Antibody variants against a PadR family transcriptional regulator

The target was a PadR family transcriptional regulator from Bacillota, with this sequence: MARDQFQTLTEPMYFTLLALGEVRNGAEITSWVEEITKGRIKLAPGTLYALLAQFLENDLIKRVEVEKKGKHYVITEEGRDLLDEEVRRLRLLLSNYDKYFTN

The starting binder was this antibody Fv: VH: EVQLVQSGAEVKKPGASVKVSCKASGYIFTRHFMHWVRQAPGQGLEWIGGINPNGGTAVYRRKFQGRVTMTADTSTSTVYMELSSLRSEDTAVYYCARRERFGRLGVWGQGTLVTVSS VL: DVQVTQSPSSLSASVGDRVTITCRSSQSILSNNGYRYLSWYLHKPGKAPQLLIYEGSIRTSGVPDRFSGSGSGTDFTLTISSLQPEDFATYYCMQAWKGTRTFGQGTKVEIK

Structure prediction before any mutation:
Amino acid sequence: MARDQFQTLTEPMYFTLLALGEVRNGAEITSWVEEITKGRIKLAPGTLYALLAQFLENDLIKRVEVEKKGKHYVITEEGRDLLDEEVRRLRLLLSNYDKYFTN
Amino acid sequence: EVQLVQSGAEVKKPGASVKVSCKASGYIFTRHFMHWVRQAPGQGLEWIGGINPNGGTAVYRRKFQGRVTMTADTSTSTVYMELSSLRSEDTAVYYCARRERFGRLGVWGQGTLVTVSS
Amino acid sequence: DVQVTQSPSSLSASVGDRVTITCRSSQSILSNNGYRYLSWYLHKPGKAPQLLIYEGSIRTSGVPDRFSGSGSGTDFTLTISSLQPEDFATYYCMQAWKGTRTFGQGTKVEIK
């Protein structure tokens, strides 16, 4: 089912959606993700465009045409909800860790 | 405290335009979509459209497409809704409302009465 | 466009009554990830609308537990288990599917 497809986000999915909080093209996404993760995540073009296609198909992002700058993308309201739920899940994980391993 | 403060009441003639402002405070302005909803006298709530203040992309209800423009100014944390070619049926209270998770409208401005009369 | 039909359009009730309001969307508003894009609002004349319930059934912080929401992908219900004097108002459901919004026509809950 489509629900299981996005139950959690991989880090490439997470950071790509995060980057698309602003209107960006593919090169800008790659650069932003590499910069914010300090080089830990480097999105190969094939990987990036597979993610973008998956997000477009599921209405998590939408295409924006920018004259003479090519295809750009931006997060939708549904994509933002998915990202926010992943953040909530991660905060719960941190809270559970703190409950059992620190005072 | 999160607050949305709207511009004051307007009186307009048919055919004119009106631009209503909504100044946001108490949160990071670009993190939340902003929506506009109106209520004409004796009528229910009607959605007009919404804007992502990060980059300024907007979606409008089809009925208003071509007559409404929404913009955002990140330097003042203010969204604007401009409605043109006004008619008497556009007389309403206009609200801005901040979008939250699952599409809900959690925080509302105080409303702006726009009256269209000859 | 997703249509939303709310029922009834009005009702008369006494303090302490159980009140049920229904909302039906013309198509499912359940996302692929299981989120229901349906919320309920209370509106009194001269005031901004107030959010009560979101995601079909989640109470907003500060909303009394006499308010409950339930629903499927198309059929949603708001229940007030024991009506209080402050609950006399007009209630709206709203769908938020795919970035658009449609309000129901409203249900006016009046003192009997």

Every structure and binding outcome described here came from computational prediction, and none was measured.

The first mutation, H:Asn54 to His, appeared inconsequential for predicted binding. (H: and L: mark the binder's heavy and light chains, each numbered sequentially, and target residues have no prefix.) In CDR-H2, the asparagine had hydrogen-bonded to the backbone of Gly21, whereas histidine lay against Gly21 and Glu22, perhaps an even trade. The starting design remained the template, meaning the best design so far, on which each new variant was built.

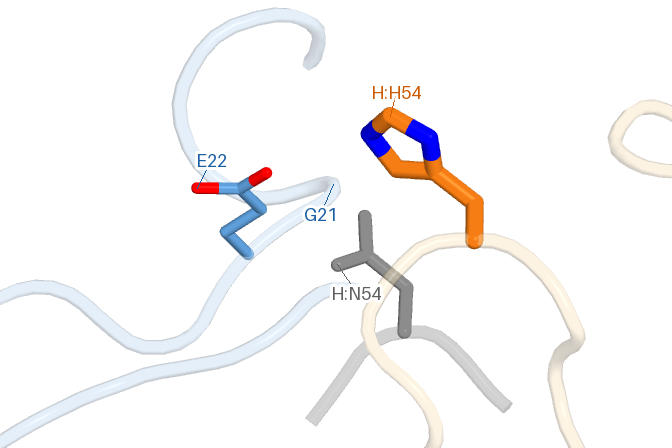
H:Asn54 to His beside Gly21 and Glu22, with the old side chain gray, the new one orange and target residues blue. Each close-up shows one of several predicted models, with close polar atoms joined by dashes; the text follows the consensus of the predictions, so the two can differ.

According to the prediction, the variant with H:Phe33 to Ile and L:Leu30 to Val bound far better than the template, and it took over that role. The CDR-H1 isoleucine kept the packing against Glu77 and added Arg80, while neither residue at the CDR-L1 site made lasting target contact. The pose shifted, giving H:Arg99 a salt bridge to Asp84 and H:Asn54 hydrogen bonds to Glu22 and the Val23 backbone. H:Arg101 lost its salt bridge to Glu85 but escaped the like charge of Arg88. This rearrangement may explain the gain, though neither mutation could be credited alone.

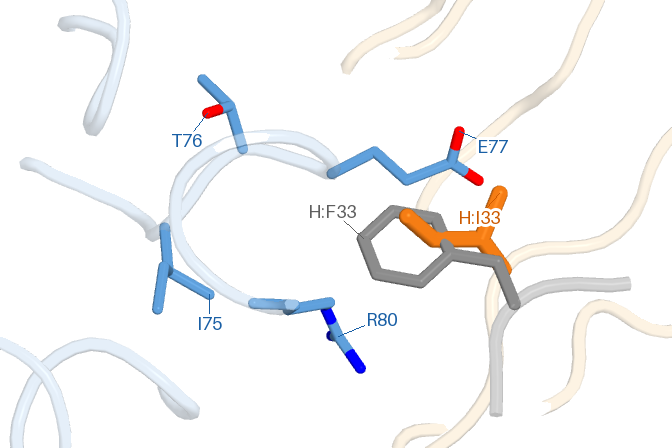
H:Phe33 to Ile, with target Ile75, Thr76, Glu77 and Arg80.

Next, H:Gly55 to Tyr, L:Asn32 to Ser and L:Gly99 to Ser were assessed together against the target: a large loss in predicted affinity. H:Gly55 had grazed Val23 and Val64, L:Gly99 had grazed Glu77, and L:Asn32 had hydrogen-bonded to Asp4. The variant could not be placed reliably, so its contacts were unknown. Replacing the glycines may have crowded the interface or strained the loops.

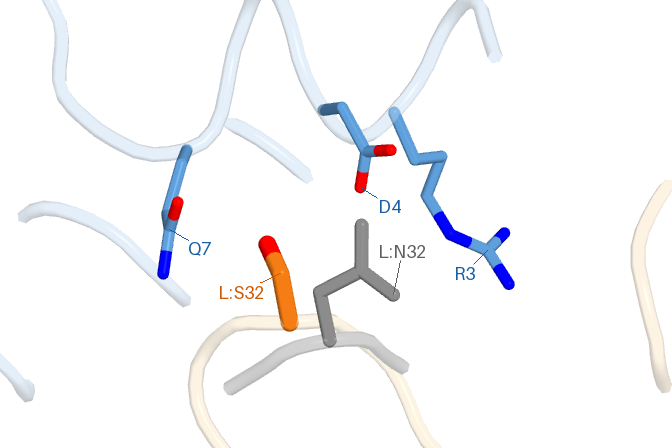
L:Asn32 to Ser, with target Arg3, Asp4 and Gln7.

A variant with H:Gly103 to Leu, L:Tyr35 to Gly and L:Tyr37 to Val was built from the template. It was predicted to be much the weaker binder, and it had no dependable pose. In CDR-L1, L:Tyr35 had rested on Glu85 and Arg88, while L:Tyr37 had packed against Asp81 and hydrogen-bonded to Glu85. Removing both rings plausibly uncovered this target helix, although leucine may also have intruded where H:Gly103 had just reached Asp81.

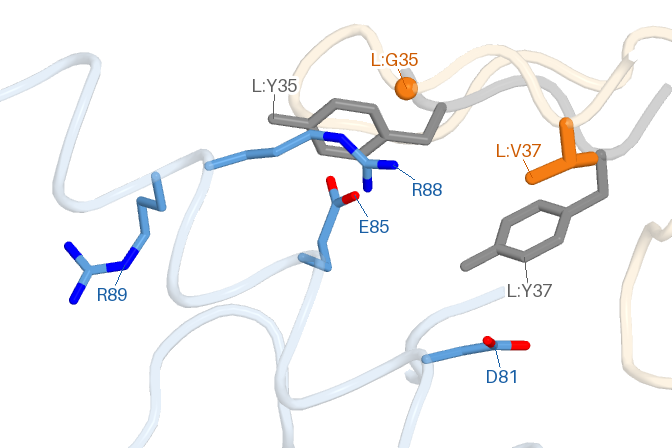
L:Tyr35 to Gly and L:Tyr37 to Val, with target Asp81, Glu85 and Arg88.

L:Asn33 to Asp with L:Lys98 to Ser appeared highly detrimental to predicted binding. The asparagine had hydrogen-bonded to Glu85 and the Gln7 backbone, and the lysine had lain against Glu78 and the like-charged Arg3. No trustworthy pose emerged. Adding a negative charge and removing a positive one probably suited this acidic surface poorly.

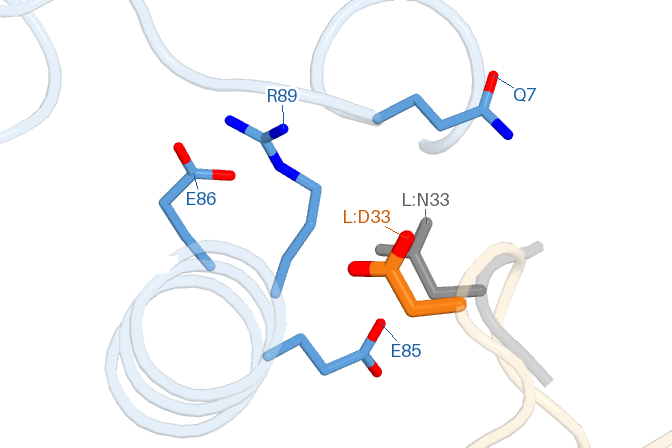
L:Asn33 to Asp, overlaid on the template's pose, with target Gln7, Glu85, Glu86 and Arg89.

According to the prediction, the H:Arg101 to Gly variant bound worse than the template. This CDR-H3 arginine had packed against Asp84, which glycine hardly reached. The lost packing, or a floppier loop, seemingly outweighed both the relief of repulsion from Arg91 and a new hydrogen bond from the H:Phe102 backbone to Asp84.

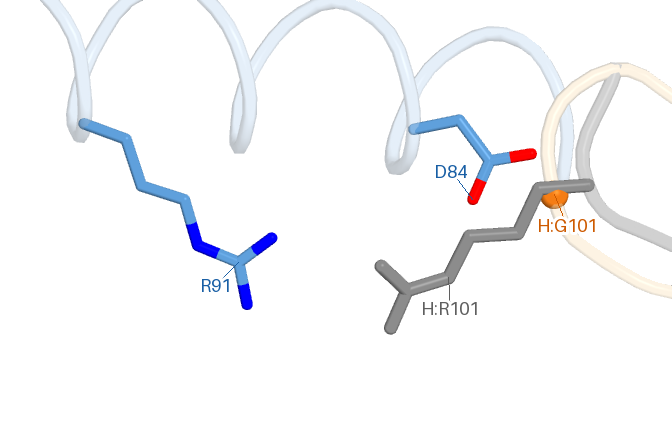
H:Arg101 to Gly, with target Asp84 and Arg91.

Then came H:Asn54 to Ala, evaluated against the target: a gain in predicted affinity, making this the new template. Alanine gave up the hydrogen bonds to Glu22 and the Val23 backbone and only brushed Gly21, Glu22, Val23 and Val74. Elsewhere, the H:Phe102 backbone gained a hydrogen bond to Asp84. A polar group must shed water to bond with a partner, so the asparagine may have contributed little, and a smaller residue may have let the loop settle.

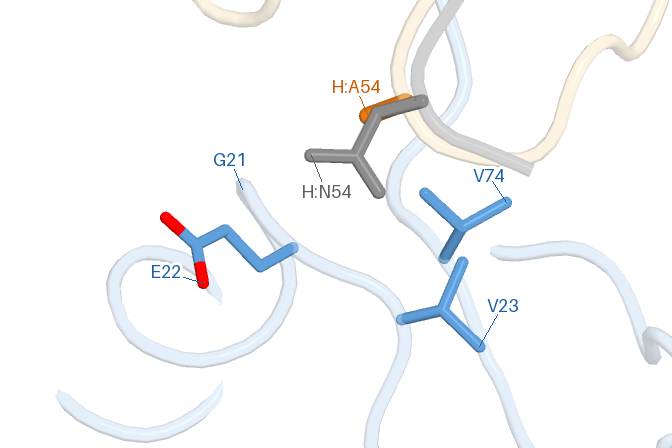
H:Asn54 to Ala, with target Gly21, Glu22, Val23 and Val74.

H:Thr30 to Gln, H:His35 to Arg and H:Asn52 to Phe were introduced into that template. The result was modelled as a far weaker binder. Glutamine merely moved a light contact from Gly21 to Glu22. Arginine turned a hydrogen bond with Glu77 into a salt bridge, and phenylalanine exchanged a hydrogen bond to the Ile75 backbone for packing on Val74 and Ile75. L:Asn33 also lost its bond to Glu85. The added bulk may have disturbed the fit, however attractive the new contacts looked.

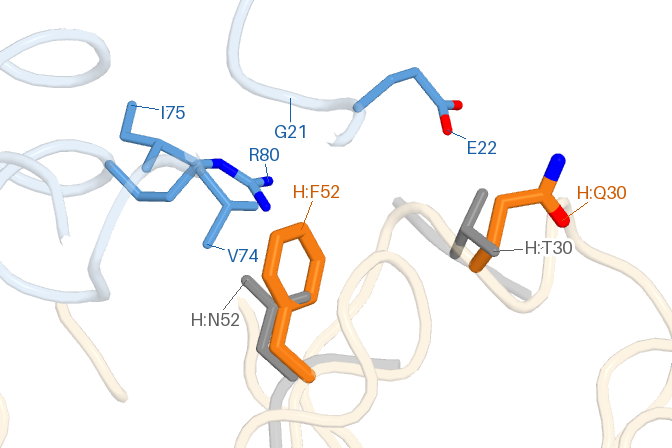
H:Asn52 to Phe and H:Thr30 to Gln, with target Gly21, Glu22, Val74 and Ile75.

H:Thr57 to Ser with L:Tyr35 to Ile seemed to matter little for predicted binding, and the template stayed. Serine still lay against Lys62, and isoleucine against Glu85 and Arg88. Changes elsewhere may have balanced out, as when H:Arg99 lost its salt bridge to Asp84 but gained packing on Arg80.

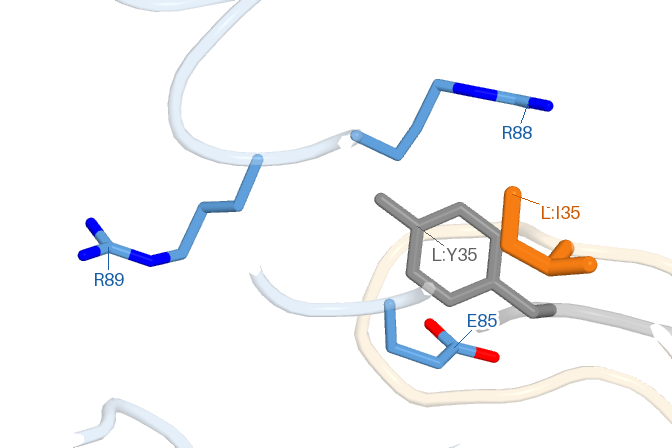
L:Tyr35 to Ile in the paired variant, with target Glu85, Arg88 and Arg89.

By the prediction, a variant with L:Tyr35 to Ile alone bound about as well as the template, which was again kept. Packing on Glu85 and Arg88 persisted, suggesting that an aliphatic side chain could stand in for the ring. L:Asn33 switched its backbone partner from Gln7 to Glu85, while the hydrogen bonds from L:Asn32 to Asp4 and from H:Phe102 to Asp84 disappeared.

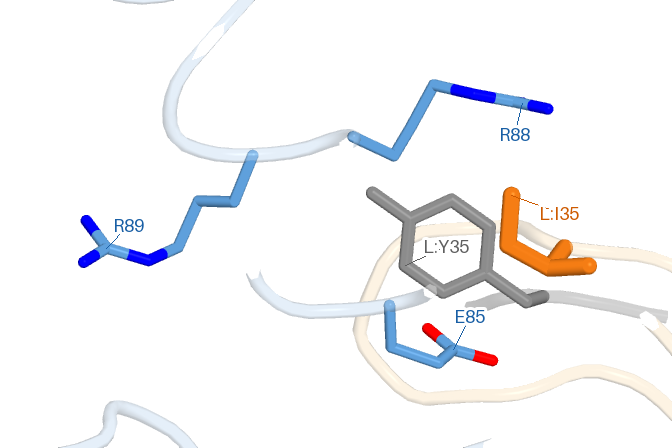
L:Tyr35 to Ile alone, with target Glu85, Arg88 and Arg89.

L:Thr60 to Ala, assessed against the target, gave essentially no change in computed affinity and was not retained. Neither side chain at this CDR-L2 position was in consistent contact with the target, so there was presumably little to gain or lose.

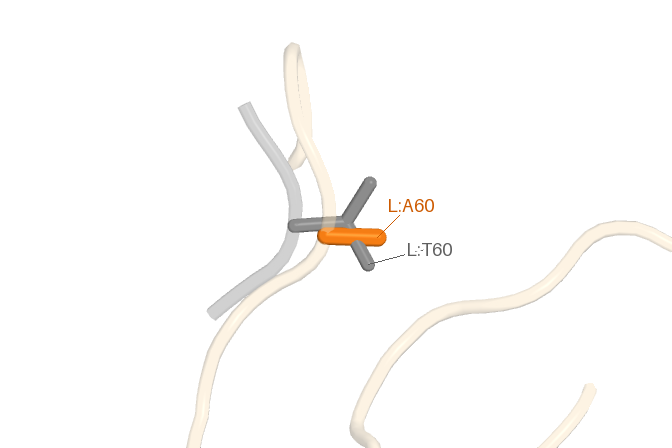
L:Thr60 to Ala, with no target residue near enough to show.

The H:Arg31 to Tyr variant was built from the same template. It was predicted to be neither stronger nor weaker, and was set aside. This CDR-H1 position hydrogen-bonded to Arg80 through its own backbone both before and after, which probably explains why the side chain could be exchanged.

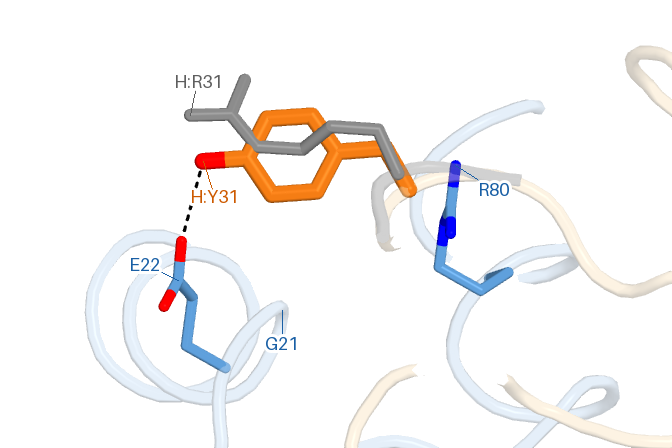
H:Arg31 to Tyr, with target Gly21, Glu22 and Arg80.

L:Lys98 to Gly with L:Arg101 to Leu appeared severely harmful to modelled binding. In CDR-L3, the lysine had packed against Glu78 and the arginine had formed a salt bridge with Glu77. The variant's placement was uncertain, but removing both positive charges opposite these glutamates was a likely cause.

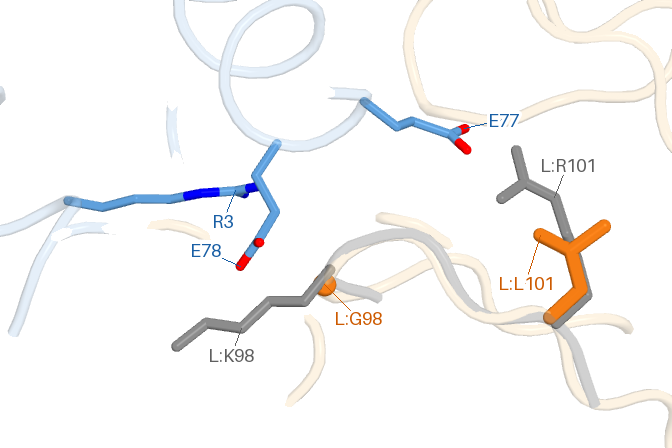
L:Lys98 to Gly and L:Arg101 to Leu, overlaid on the template's pose, with target Arg3, Glu77 and Glu78.

According to the prediction, the variant with L:Ser31 to Val and L:Asn33 to Lys bound far worse than the template. Both original residues had hydrogen-bonded to Glu85, and the asparagine had also engaged Gln7. The binder adopted a different pose, with valine against Glu78 and lysine finding no stable partner. Glu85 may be better served by short, well-placed donors than by a long, charged side chain.

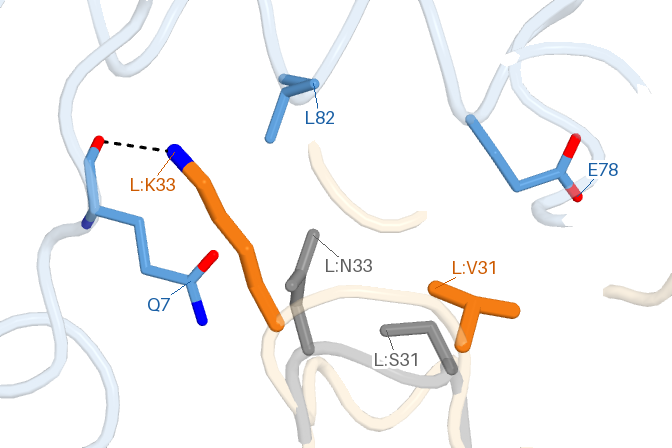
L:Asn33 to Lys and L:Ser31 to Val, with the template overlaid on the new pose near target Gln7, Glu78 and Leu82.

Next was L:Tyr37 to Pro, evaluated against the target: a loss in predicted affinity. Proline kept neither the packing on Asp81 nor the hydrogen bond to Glu85. L:Ser31 and H:Phe102 also let go of Glu85, and new contacts, including a salt bridge from H:Arg31 to Glu22, apparently did not compensate. Both the missing phenol and proline's constrained backbone could have contributed.

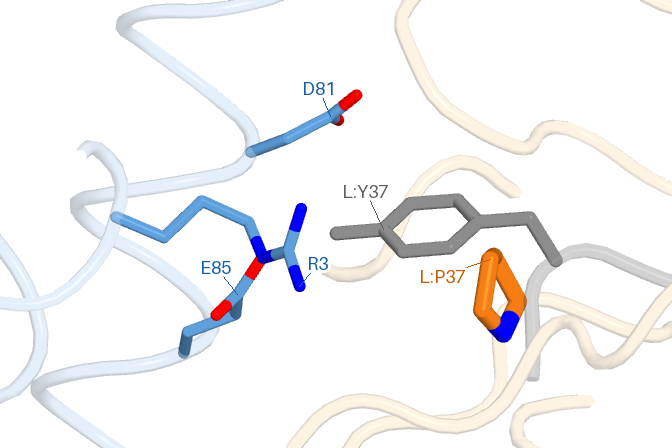
L:Tyr37 to Pro, with target Arg3, Asp81 and Glu85.

A variant with H:Gly55 to Glu and L:Tyr37 to Arg was made from the template. It was computed to be the weaker binder by a wide margin. Glutamate packed against Val64 and Val74, and arginine formed salt bridges with Asp81 and Glu85. However, H:His35 lost its bond to Glu77, and H:Arg101 and H:Phe102 lost their packing on Asp84 and Glu85, respectively. Either a charge beside the valines or a displaced CDR-H3 could have cost more than the salt bridges supplied.

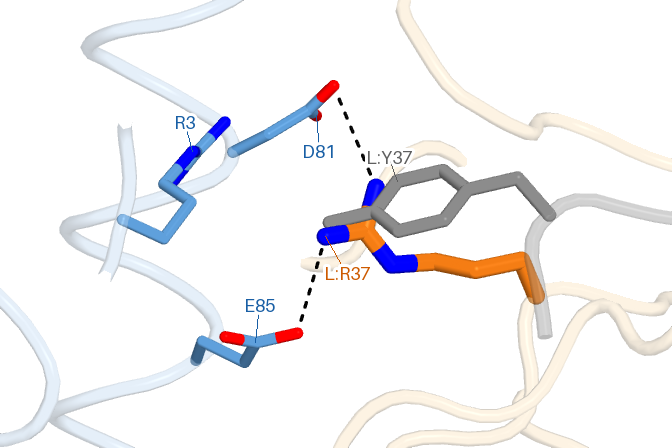
L:Tyr37 to Arg, with target Arg3, Asp81 and Glu85.

Together, H:Ile33 to Phe, L:Tyr35 to Ile and L:Arg36 to Asn appeared beneficial to predicted binding, and all three entered the template. The restored phenylalanine lay against Thr76 as well as Glu77, L:Ile35 kept the packing on Glu85 and Arg88, and neither L:Arg36 nor its replacement steadily touched the target. Since L:Tyr35 to Ile had been neutral alone, the gain probably involved the other mutations, but the contacts did not settle which.

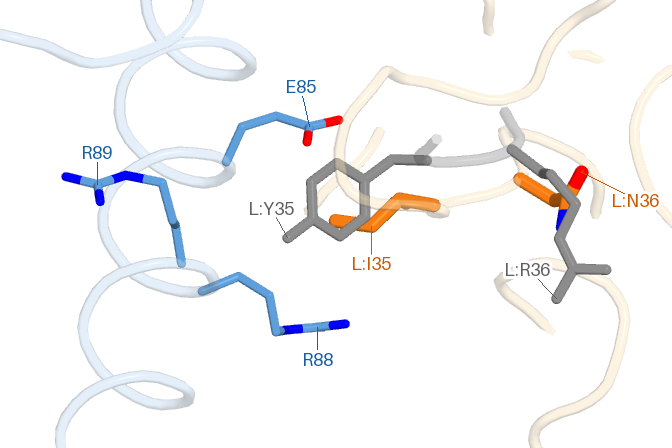
L:Tyr35 to Ile and L:Arg36 to Asn, with target Glu85, Arg88 and Arg89.

The prediction had the H:Ala54 to Tyr variant binding far worse than this template. Tyrosine pressed against Glu22 and Val23, which alanine had only skimmed. H:Phe33 gained contact with Arg80, but H:Thr57 came away from Lys62. The large ring may have pushed CDR-H2 out of place, whereas the smaller histidine had been tolerated in the starting pose.

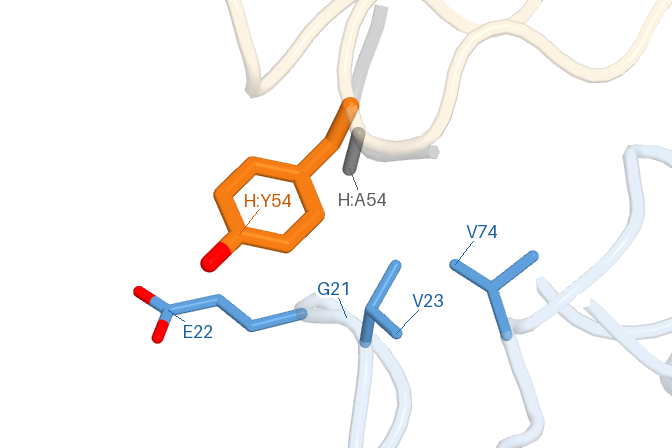
H:Ala54 to Tyr, with target Gly21, Glu22, Val23 and Val74.

The best design overall therefore carried H:Asn54 to Ala, L:Leu30 to Val, L:Tyr35 to Ile and L:Arg36 to Asn, with H:Phe33 back as it began. It was predicted to bind far better than the starting design, through a confidently modelled interface, and its sequence was: VH: EVQLVQSGAEVKKPGASVKVSCKASGYIFTRHFMHWVRQAPGQGLEWIGGINPAGGTAVYRRKFQGRVTMTADTSTSTVYMELSSLRSEDTAVYYCARRERFGRLGVWGQGTLVTVSS VL: DVQVTQSPSSLSASVGDRVTITCRSSQSIVSNNGINYLSWYLHKPGKAPQLLIYEGSIRTSGVPDRFSGSGSGTDFTLTISSLQPEDFATYYCMQAWKGTRTFGQGTKVEIK

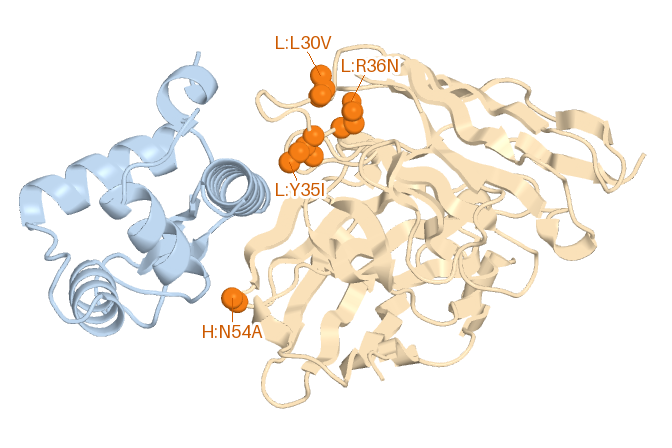
The whole final complex, with the target pale blue, the binder pale orange and side chains that differ from the start as orange spheres.

What the predictions favored was a binder matched to the acidic helix running from Glu77 through Glu85. Positive charge came from H:Arg99, which bridged Glu77, Asp81 and Asp84, from L:Arg101 at Glu77, and from L:Lys98 beside Glu78. Hydrogen bonds came from H:His35 to Glu77, and from L:Ser31, L:Asn33 and L:Tyr37 to Glu85. H:Phe33, H:Arg101, H:Phe102 and either L:Ile35 or L:Tyr35 supplied packing, while H:Asn52 held the Ile75 backbone and L:Glu55 paired with Arg88. Many of these roles rested only on modelled contacts or combined mutations. Single mutations gave the clearest preferences: a small side chain at H:Ala54, a long one at H:Arg101, and a hydrogen-bonding ring at L:Tyr37.

The predictions disfavored variants that put bulky residues into CDR-H2, stripped the positive charges from CDR-L3, or replaced the neutral donors around Glu85. Even new salt bridges did not rescue variants that gave up established packing and hydrogen bonds.